Antibody substitutions at a transposase interface

The target is a transposase, possibly a single domain of it: MTKLLTDDQREQLLANGRESTENPHFDPQPVVKLFTPDAGATWLLSELDSDETAFGLCDLGQGFPELGYVSLAELEGLRGKWGLPIERDLYFRADKPISAYAREARMAGRIVA

The starting antibody Fv, numbered sequentially along each chain, is: VH: QVQLQESGPGLVKPSETLSLTCTVSGSRENKLAVHWVRQPPGKGLEGLGVIFFDGDAYYNSALMSRVTISKDNSKSQVSLKMSSLTAADTAVYYCARLNALLHTDVWGQGTTVTVSS VL: DIQMTQSPSSLSASLGDRVTISCSASQGVGISLNWYQQKPDGTVKLLIYYNTKLKSGVPSRFSGSGSGTDYTLTISSLQPEDIATYYCQQNYNYQVTFGGGTKLEIK

In silico complex, binder last:
């Protein structure tokens, strides 16, 4: 059990992961935004596979947001400057596909969400 | 599960350009980020650069003038090119999966490149 | 680039010994510090990420510690299969710099 995702978000992420496997043009909206409250990292996750590996837009706070895979277990273990765990942004609502967020982030040097 | 396999020439001449290919196989292989790492004989691991899903590449600053990393998602391949080779570039070259937290967690078997006249 | 310095460069120890390997960064890297094992056949695997977290399947005799610029890999009771070269790596930025390695041998 992880505090990073609600059950509904997890189910949507898994569904997106299955669709992405069958459809190479699939470009889902992000489902959840995660962030470090005591560091500069942000993630917009759009897909999850059965081994707990997520796919999304990842911004480690260094000016280089990138799409990639990330293990949920590794996110759960990540701590910032004051030892705080990653939090879920309860106000995040996606309004465009993850590819559009990625293009905006490249231009801005950070996730804009 | 993801597998990575390096391929390319085993012997190249000084001043020429090395071209290596990393072929990625497994589930969702075209969404991987790849880390190129080399190891000269008897020496340690040296990162050459990384390339992400969208083709953005970041390089070891000491080598960035000679190294280019690129992707061909239609072939599930990542290429390394290194110009102006010298004997010091003799090494085993690895490609490896880089996750988005910058962990290099799945490695290829490596391919040996010898730079010699 | 962030420089990573390991010591010692080589080390001999007896089976059952507690072994420590040091890694020093040219600037603070926080928890962004990994440890890798390279077996004599050249096979490389991730042992520890985020300084202290064991990768799945890694024996509990391995542990990582440290903070700021100074980090340590510890093997609590050396086993024959631990013959390898160990590398630290910073993953604080996209350069992902390795240390020079520590070759571990059994006496």
């Amino acid at each position: 059990m992880t505090k990073l995702l609600t059950d509904d978000q997890r189910e949507q992420l898994l569904a997106n992961g299955r669709e992405s496997t069958e459809n190479p043009h699939f470009d889902p909206q992000p489902v959840v935004k995660l962030f470090t409250p005591d560091a500069g990292a942000t993630w917009l996750l759009s897909e999850l596979d059965s081994d707990e590996t997520a796919f999304g837009l990842c911004d480690l706070g260094q000016g280089f947001p990138e799409l990639g895979y990330v293990s949920l277990a590794e996110l759960e273990g990540l701590r910032g400057k004051w030892g705080l765990p990653i939090e879920r942004d309860l106000y995040f609502r996606a309004d465009k596909p993850i590819s559009a967020y990625a293009r905006e982030a490249r231009m801005a040097g950070r996730i804009v969400a | 599960q993801v597998q990575l396999q390096e391929s390319g020439p085993g012997l190249v001449k000084p001043s020429e350009t090395l071209s290596l290919t990393c072929t990625v196989s497994g589930s969702r292989e075209n969404k991987l980020a790849v880390h190129w790492v080399r190891q000269p004989p008897g020496k340690g691991l040296e990162g050459l650069g990384v390339i992400f899903f969208d083709g953005d590449a970041y390089y070891n600053s000491a080598l960035m003038s000679r190294v280019t990393i690129s992707k061909d998602n239609s072939k599930s391949q990542v290429s390394l090119k290194m110009s102006s080779l010298t004997a010091a570039d003799t090494a085993v070259y690895y490609c490896a999966r880089l996750n988005a937290l910058l962990h290099t967690d799945v490695w290829g078997q490596g391919t040996t490149v010898t730079v010699s006249s | 680039d962030i420089q990573m310095t390991q010591s010692p460069s080589s080390l001999s120890a007896s089976l059952g010994d507690r072994v420590t390997i040091s890694c020093s960064a040219s600037q603070g890297v926080g928890i962004s510090l990994n440890w890798y094992q390279q077996k004599p056949d050249g096979t490389v695997k991730l042992l520890i990420y985020y300084n202290t977290k064991l990768k799945s399947g890694v024996p509990s005799r391995f542990s990582g510690s440290g903070s700021g610029t100074d980090y340590t890999l510890t093997i609590s009771s050396l086993q024959p299969e631990d013959i390898a070269t160990y590398y630290c790596q910073q993953n604080y930025n996209y350069q992902v710099t390795f240390g020079g390695g520590t070759k571990l041998e059994i006496k």

All structures and binding changes here are computed predictions, not measurements.

The first candidate carries heavy p.Asp56Asn in CDR-H2, where the aspartate forms a salt bridge with target Arg106 but lies against the similarly charged target Glu66. With this substitution, predicted binding comes out stronger than for the starting design. The asparagine hydrogen-bonds to Glu66, and relief from repulsion probably outweighs the lost salt bridge. This candidate becomes the baseline, the best design so far.

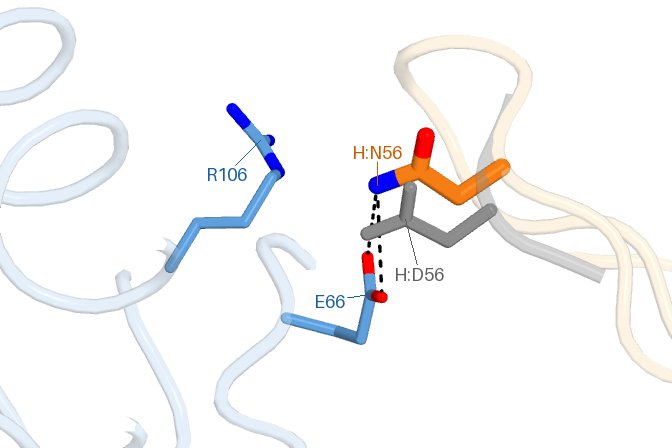
Heavy p.Asp56Asn beside target Glu66 and Arg106, with the old side chain gray, the new one orange and target residues blue. Dashes in these pictures mark polar contacts in a single prediction; some don't hold up in repeat predictions, and the text doesn't count them.

Consider heavy p.Leu101Tyr in CDR-H3, where the leucine nestles among target Trp43, Val70, Glu74 and Leu75. Relative to the baseline, predicted affinity is sharply lowered. Tyrosine keeps those neighbors and reaches target Leu78, but heavy Asn99 and His103 lose their hydrogen bonds to Glu74. The larger, polar-tipped ring may fit this mostly hydrophobic patch only by disturbing its surroundings. Leucine stays.

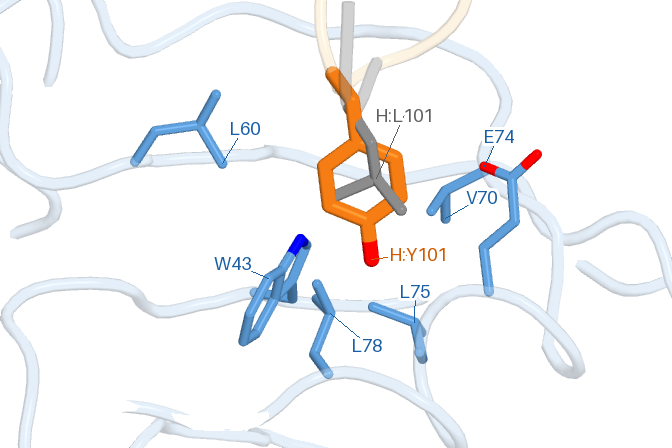
Heavy p.Leu101Tyr among target Trp43, Val70, Glu74, Leu75 and Leu78.

As for heavy p.Asp54Glu, it lengthens a CDR-H2 side chain that has no steady contact with the target. The candidate is predicted to bind more tightly than the baseline. Glutamate reaches target Leu67, though it also brings its charge near target Glu66. The added packing may be worth more than the repulsion costs. Glu54 joins Asn56 in the baseline.

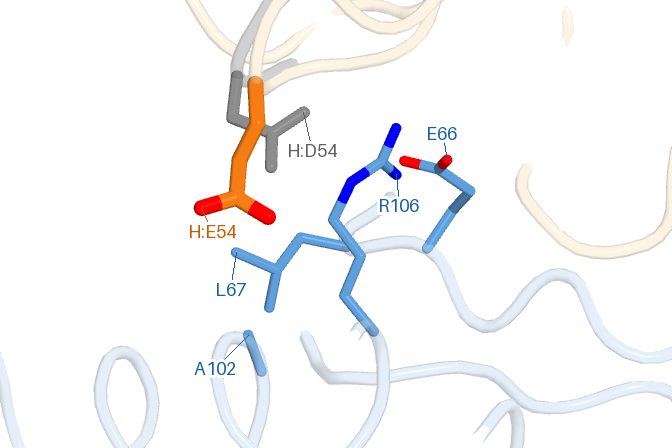
Heavy p.Asp54Glu with target Glu66, Leu67, Ala102 and Arg106.

In CDR-H3, heavy Asn99 hydrogen-bonds to target Glu74. Swapped into the baseline, heavy p.Asn99Arg boosts modelled binding. The arginine gives up that bond and only grazes target Thr53 and Tyr69, so its own contacts explain little. CDR-H1 rearranges, however: heavy Arg28 leaves target Asp49 and Tyr69, heavy Glu29 settles against Tyr69, and heavy Asn30 gains a backbone hydrogen bond to it. The benefit may lie in this indirect change, and Arg99 is carried forward.

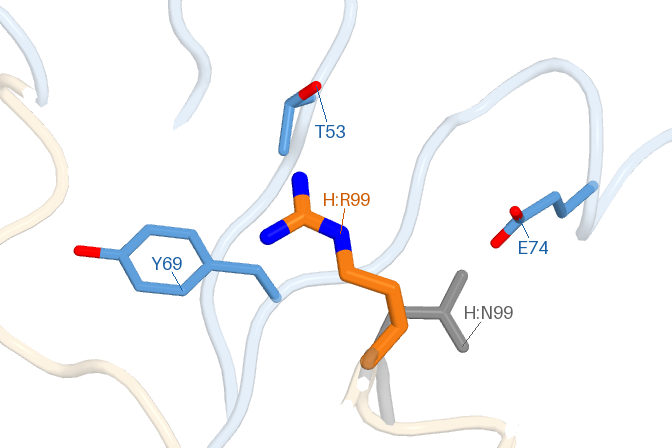
Heavy p.Asn99Arg with target Thr53, Tyr69 and Glu74.

Light p.Tyr92Asn replaces a CDR-L3 ring that rests against Gln62 in a target loop. With it, computed binding comes out about equal to the baseline's. Asparagine hydrogen-bonds to Gln62, and neighboring light Asn93 adds a backbone bond to the same residue. Polar contacts seem to substitute for ring packing without improving on it, so the baseline keeps tyrosine.

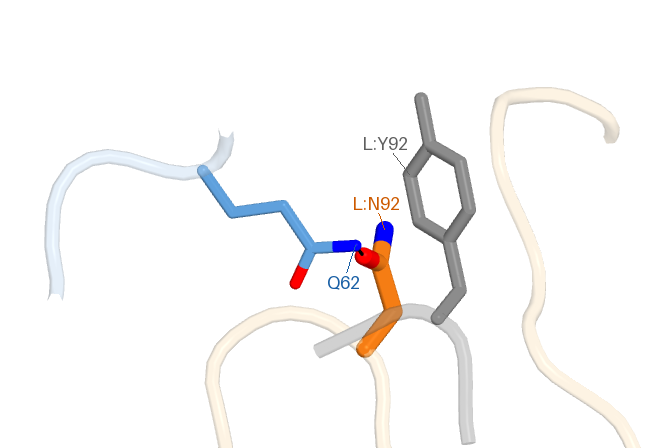
Light p.Tyr92Asn beside target Gln62.

Consider light p.Lys53Pro in CDR-L2, where the lysine leans on Gly77 in a target helix. Predicted affinity is neither appreciably raised nor lowered. Proline hardly reaches Gly77, while heavy Phe53 and Arg99 sit closer against target Leu67 and Tyr69, respectively. The lysine's charge and reach appear dispensable, but the substitution is not adopted.

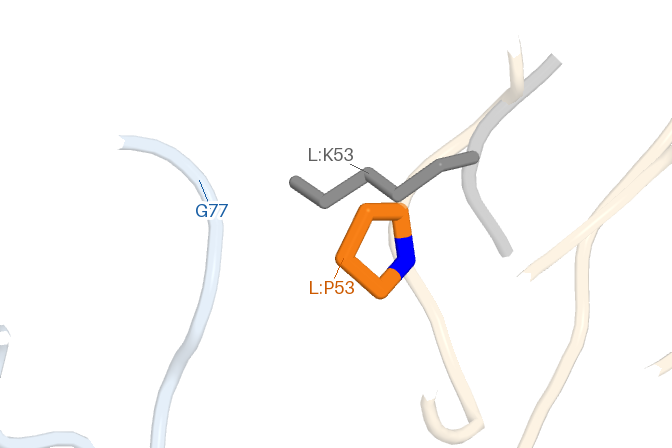
Light p.Lys53Pro beside target Gly77.

Turning to heavy p.Glu29Arg, the CDR-H1 glutamate lies against target Tyr69, with its charge near target Asp49. This candidate is expected to bind more loosely than the baseline. Arginine forms salt bridges with target Asp49 and Asp51, hydrogen-bonds to Thr53 and still touches Tyr69. Yet heavy Asn30 loses its backbone bond to Tyr69, and heavy Tyr58 loses its packing against target Glu66. Attractive charge pairs apparently fail to repay the disturbance, and glutamate remains.

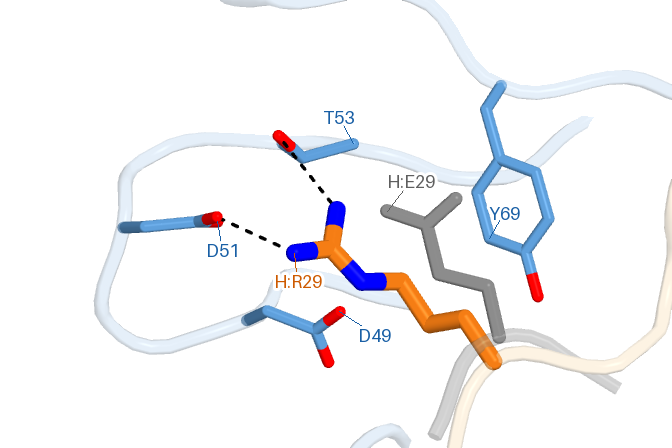
Heavy p.Glu29Arg with target Asp49, Asp51, Thr53 and Tyr69.

Light p.Lys53Gln puts a neutral amide in place of the lysine that touches target Gly77. Swapped into the baseline, it leaves predicted binding essentially unaltered. Glutamine keeps the contact and hydrogen-bonds to the Gly77 backbone. A surface bond like this may merely replace one to water, and the proline result also suggests a tolerant position. The baseline is unchanged.

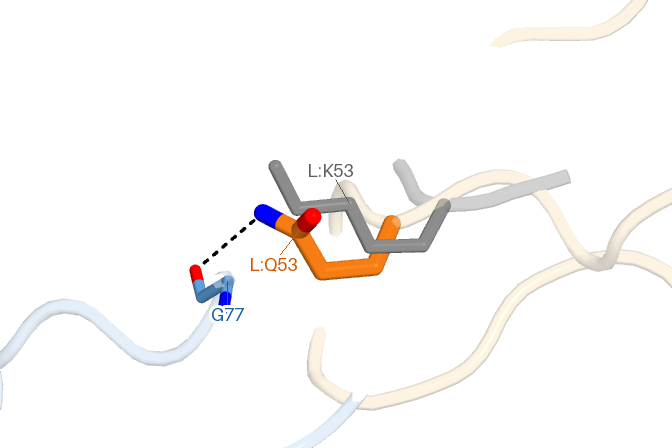
Light p.Lys53Gln beside target Gly77.

Heavy p.Asn56Gly removes a side chain that, in the current baseline, touches and hydrogen-bonds to target Glu66 and Arg106. With glycine, modelled binding comes out about equal to the baseline's. Only a faint contact with Glu66 survives, while heavy Arg99 settles against target Tyr69. This suggests that the earlier gain came more from removing aspartate's charge than from asparagine's hydrogen bonds. Asn56 is retained.

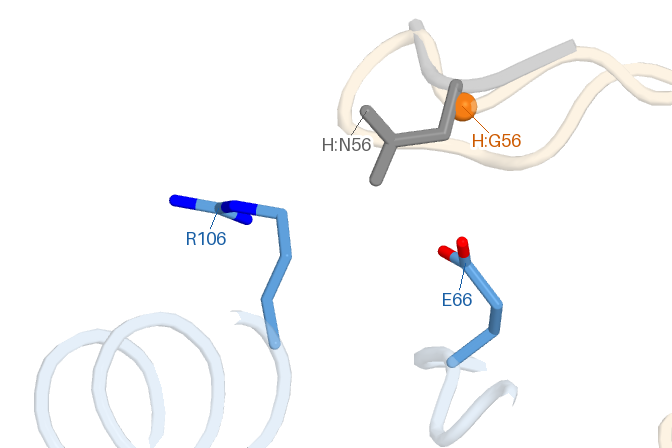
Heavy p.Asn56Gly with target Glu66 and Arg106.

Consider heavy p.Ala100Gly in CDR-H3, where the alanine touches target Cys58 and Gly68 and pairs backbone to backbone with target Tyr69. Computed affinity stays about level with the baseline. Glycine loses the packing but preserves the hydrogen bonding, so the main chain probably matters more here than the methyl group. Alanine stays.

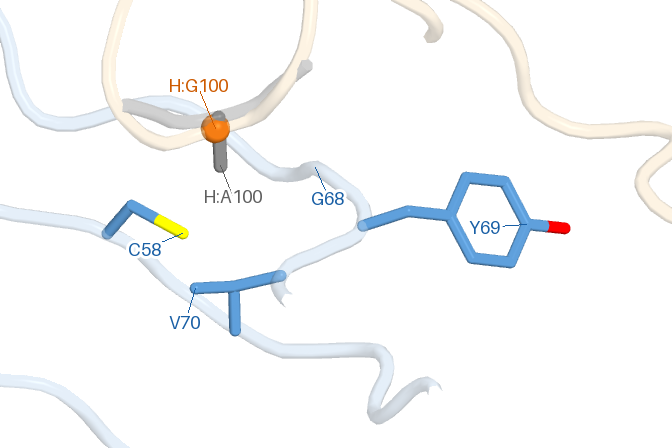
Heavy p.Ala100Gly with target Cys58, Gly68, Tyr69 and Val70.

As for heavy p.Phe53Gly, it removes a CDR-H2 ring that only brushes target Phe55 and Leu67. The candidate is predicted to bind far more loosely than the baseline. Glycine remains marginally in touch with Leu67, but heavy Asn30 and Lys31 both lose their backbone bonds to target Tyr69. The ring may brace neighboring CDR-H1, a role its light target contacts would not reveal. Phenylalanine is kept.

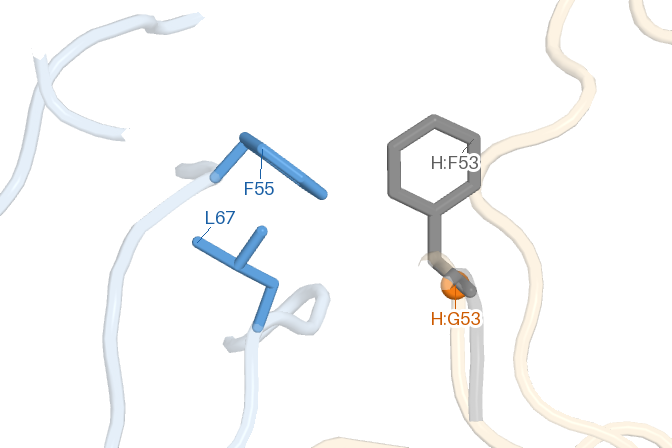
Heavy p.Phe53Gly with target Phe55 and Leu67.

Light p.Tyr92Leu offers an aliphatic alternative to the ring lying against target Gln62. Swapped into the baseline, it makes little difference to expected binding. Leucine keeps that contact; light Tyr94 loses its backbone bond to target Phe64 and its packing against Glu66, while heavy Phe53 moves closer to target Leu67. As with asparagine, position 92 seems undemanding, and tyrosine remains.

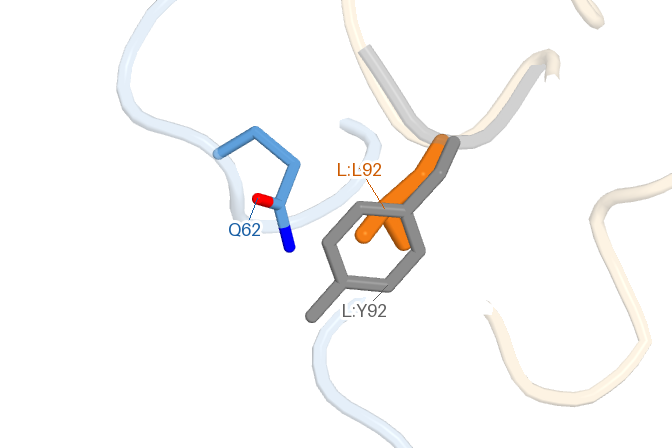
Light p.Tyr92Leu beside target Gln62.

Light p.Tyr50Trp enlarges the CDR-L2 ring that rests on target Leu78. With tryptophan, predicted binding comes out about equal to the baseline's. The indole meets the same leucine, and light Lys53 gains a hydrogen bond to the target Gly77 backbone. The extra ring surface finds no new partner, which may be why it adds nothing. The baseline keeps tyrosine.

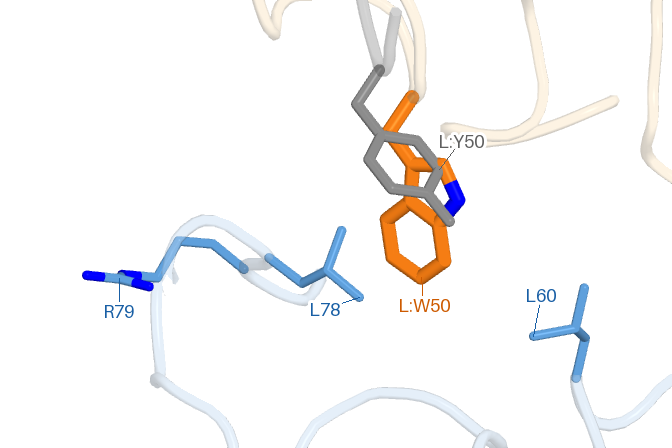
Light p.Tyr50Trp with target Leu60, Leu78 and Arg79.

Consider heavy p.Glu29Leu, which removes the negative charge near target Asp49 from the side chain lying against Tyr69. Relative to the baseline, modelled affinity is greatly lowered. Leucine makes no steady target contact, and the backbone bonds from heavy Asn30 and Lys31 to Tyr69 disappear. Closer packing by heavy Phe53 does not compensate. Since arginine also disrupted this loop, glutamate may help hold its shape despite the nearby like charge. Glu29 stays.

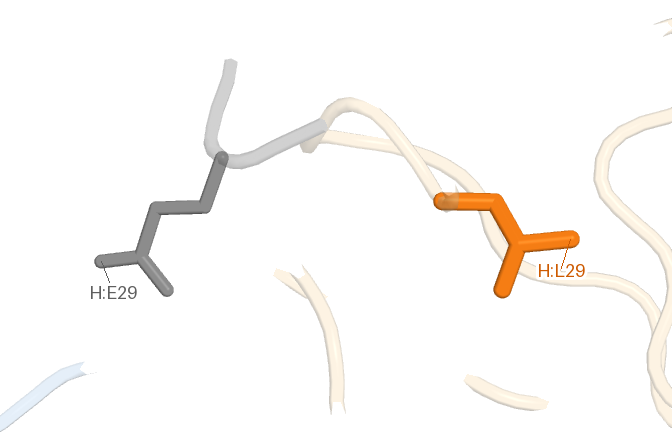
Heavy p.Glu29Leu, with the old binder laid onto the new pose and no target residue close enough to draw.

Turning to heavy p.Phe53Ser, a small polar side chain replaces the ring that skims target Phe55 and Leu67. The candidate is expected to bind more loosely than the baseline. Serine touches Leu67, but heavy Arg28 takes over from Glu29 against target Tyr69, and heavy Asn30 loses its backbone bond there. As with glycine, losing the ring seems to unsettle CDR-H1, so phenylalanine remains.

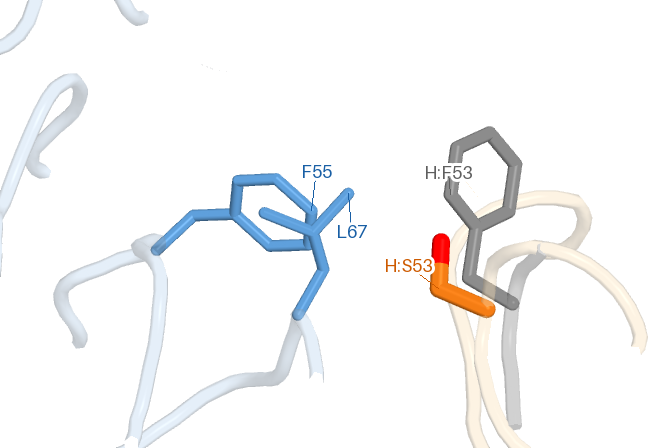
Heavy p.Phe53Ser with target Phe55 and Leu67.

Heavy p.Arg99Thr shortens and neutralizes the side chain that grazes target Thr53 and Tyr69. Swapped into the baseline, it impairs predicted binding. Threonine is barely in contact with Tyr69. Heavy Arg28 forms salt bridges with target Glu47 and Asp49, while heavy Glu29 and Asn30 lose their hold on Tyr69. This largely undoes the rearrangement that accompanied arginine, supporting an indirect role for Arg99, which is kept.

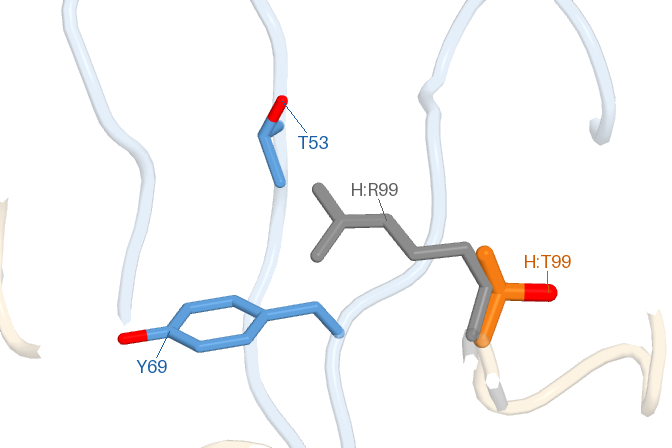
Heavy p.Arg99Thr with target Thr53 and Tyr69.

The best design overall combines heavy p.Asp54Glu, p.Asp56Asn and p.Asn99Arg with the original light chain. It is predicted to bind far more strongly than the starting design, and its modelled interface is a confident one. Its sequence is: VH: QVQLQESGPGLVKPSETLSLTCTVSGSRENKLAVHWVRQPPGKGLEGLGVIFFEGNAYYNSALMSRVTISKDNSKSQVSLKMSSLTAADTAVYYCARLRALLHTDVWGQGTTVTVSS VL: DIQMTQSPSSLSASLGDRVTISCSASQGVGISLNWYQQKPDGTVKLLIYYNTKLKSGVPSRFSGSGSGTDYTLTISSLQPEDIATYYCQQNYNYQVTFGGGTKLEIK

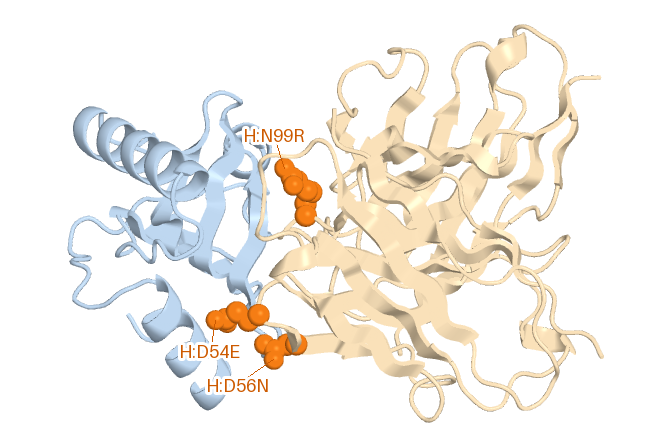
The whole final complex, with the target pale blue, the binder pale orange and side chains that differ from the start as orange spheres.

The predictions favor a binder that grips the target strand from Glu66 to Val70, above all at Tyr69. Heavy Glu29, Lys31 and Leu32 lie against that tyrosine, while heavy Asn30, Lys31 and Ala100 make backbone hydrogen bonds with it; Lys31 also pairs with target Glu47. Glutamate at heavy 29, a large ring at heavy 53 and arginine at heavy 99 seem to maintain this arrangement, and every replacement for them weakens predicted binding, even when new salt bridges appear.

Near target Glu66, the predictions prefer a neutral residue at heavy 56 and glutamate's longer reach toward Leu67 at heavy 54. Heavy Phe52, heavy Tyr58 and light Tyr94 supply aromatic contacts with Glu66, though none was varied. Against target Trp43 and Val70, leucine suits heavy 101 far better than tyrosine. Light 50, 53 and 92 and heavy 100 tolerate the substitutions tried without gaining from them. What the predictions disfavor is aspartate at heavy 56, a bulky polar ring at heavy 101, and changes that pull the CDR-H1 backbone away from target Tyr69.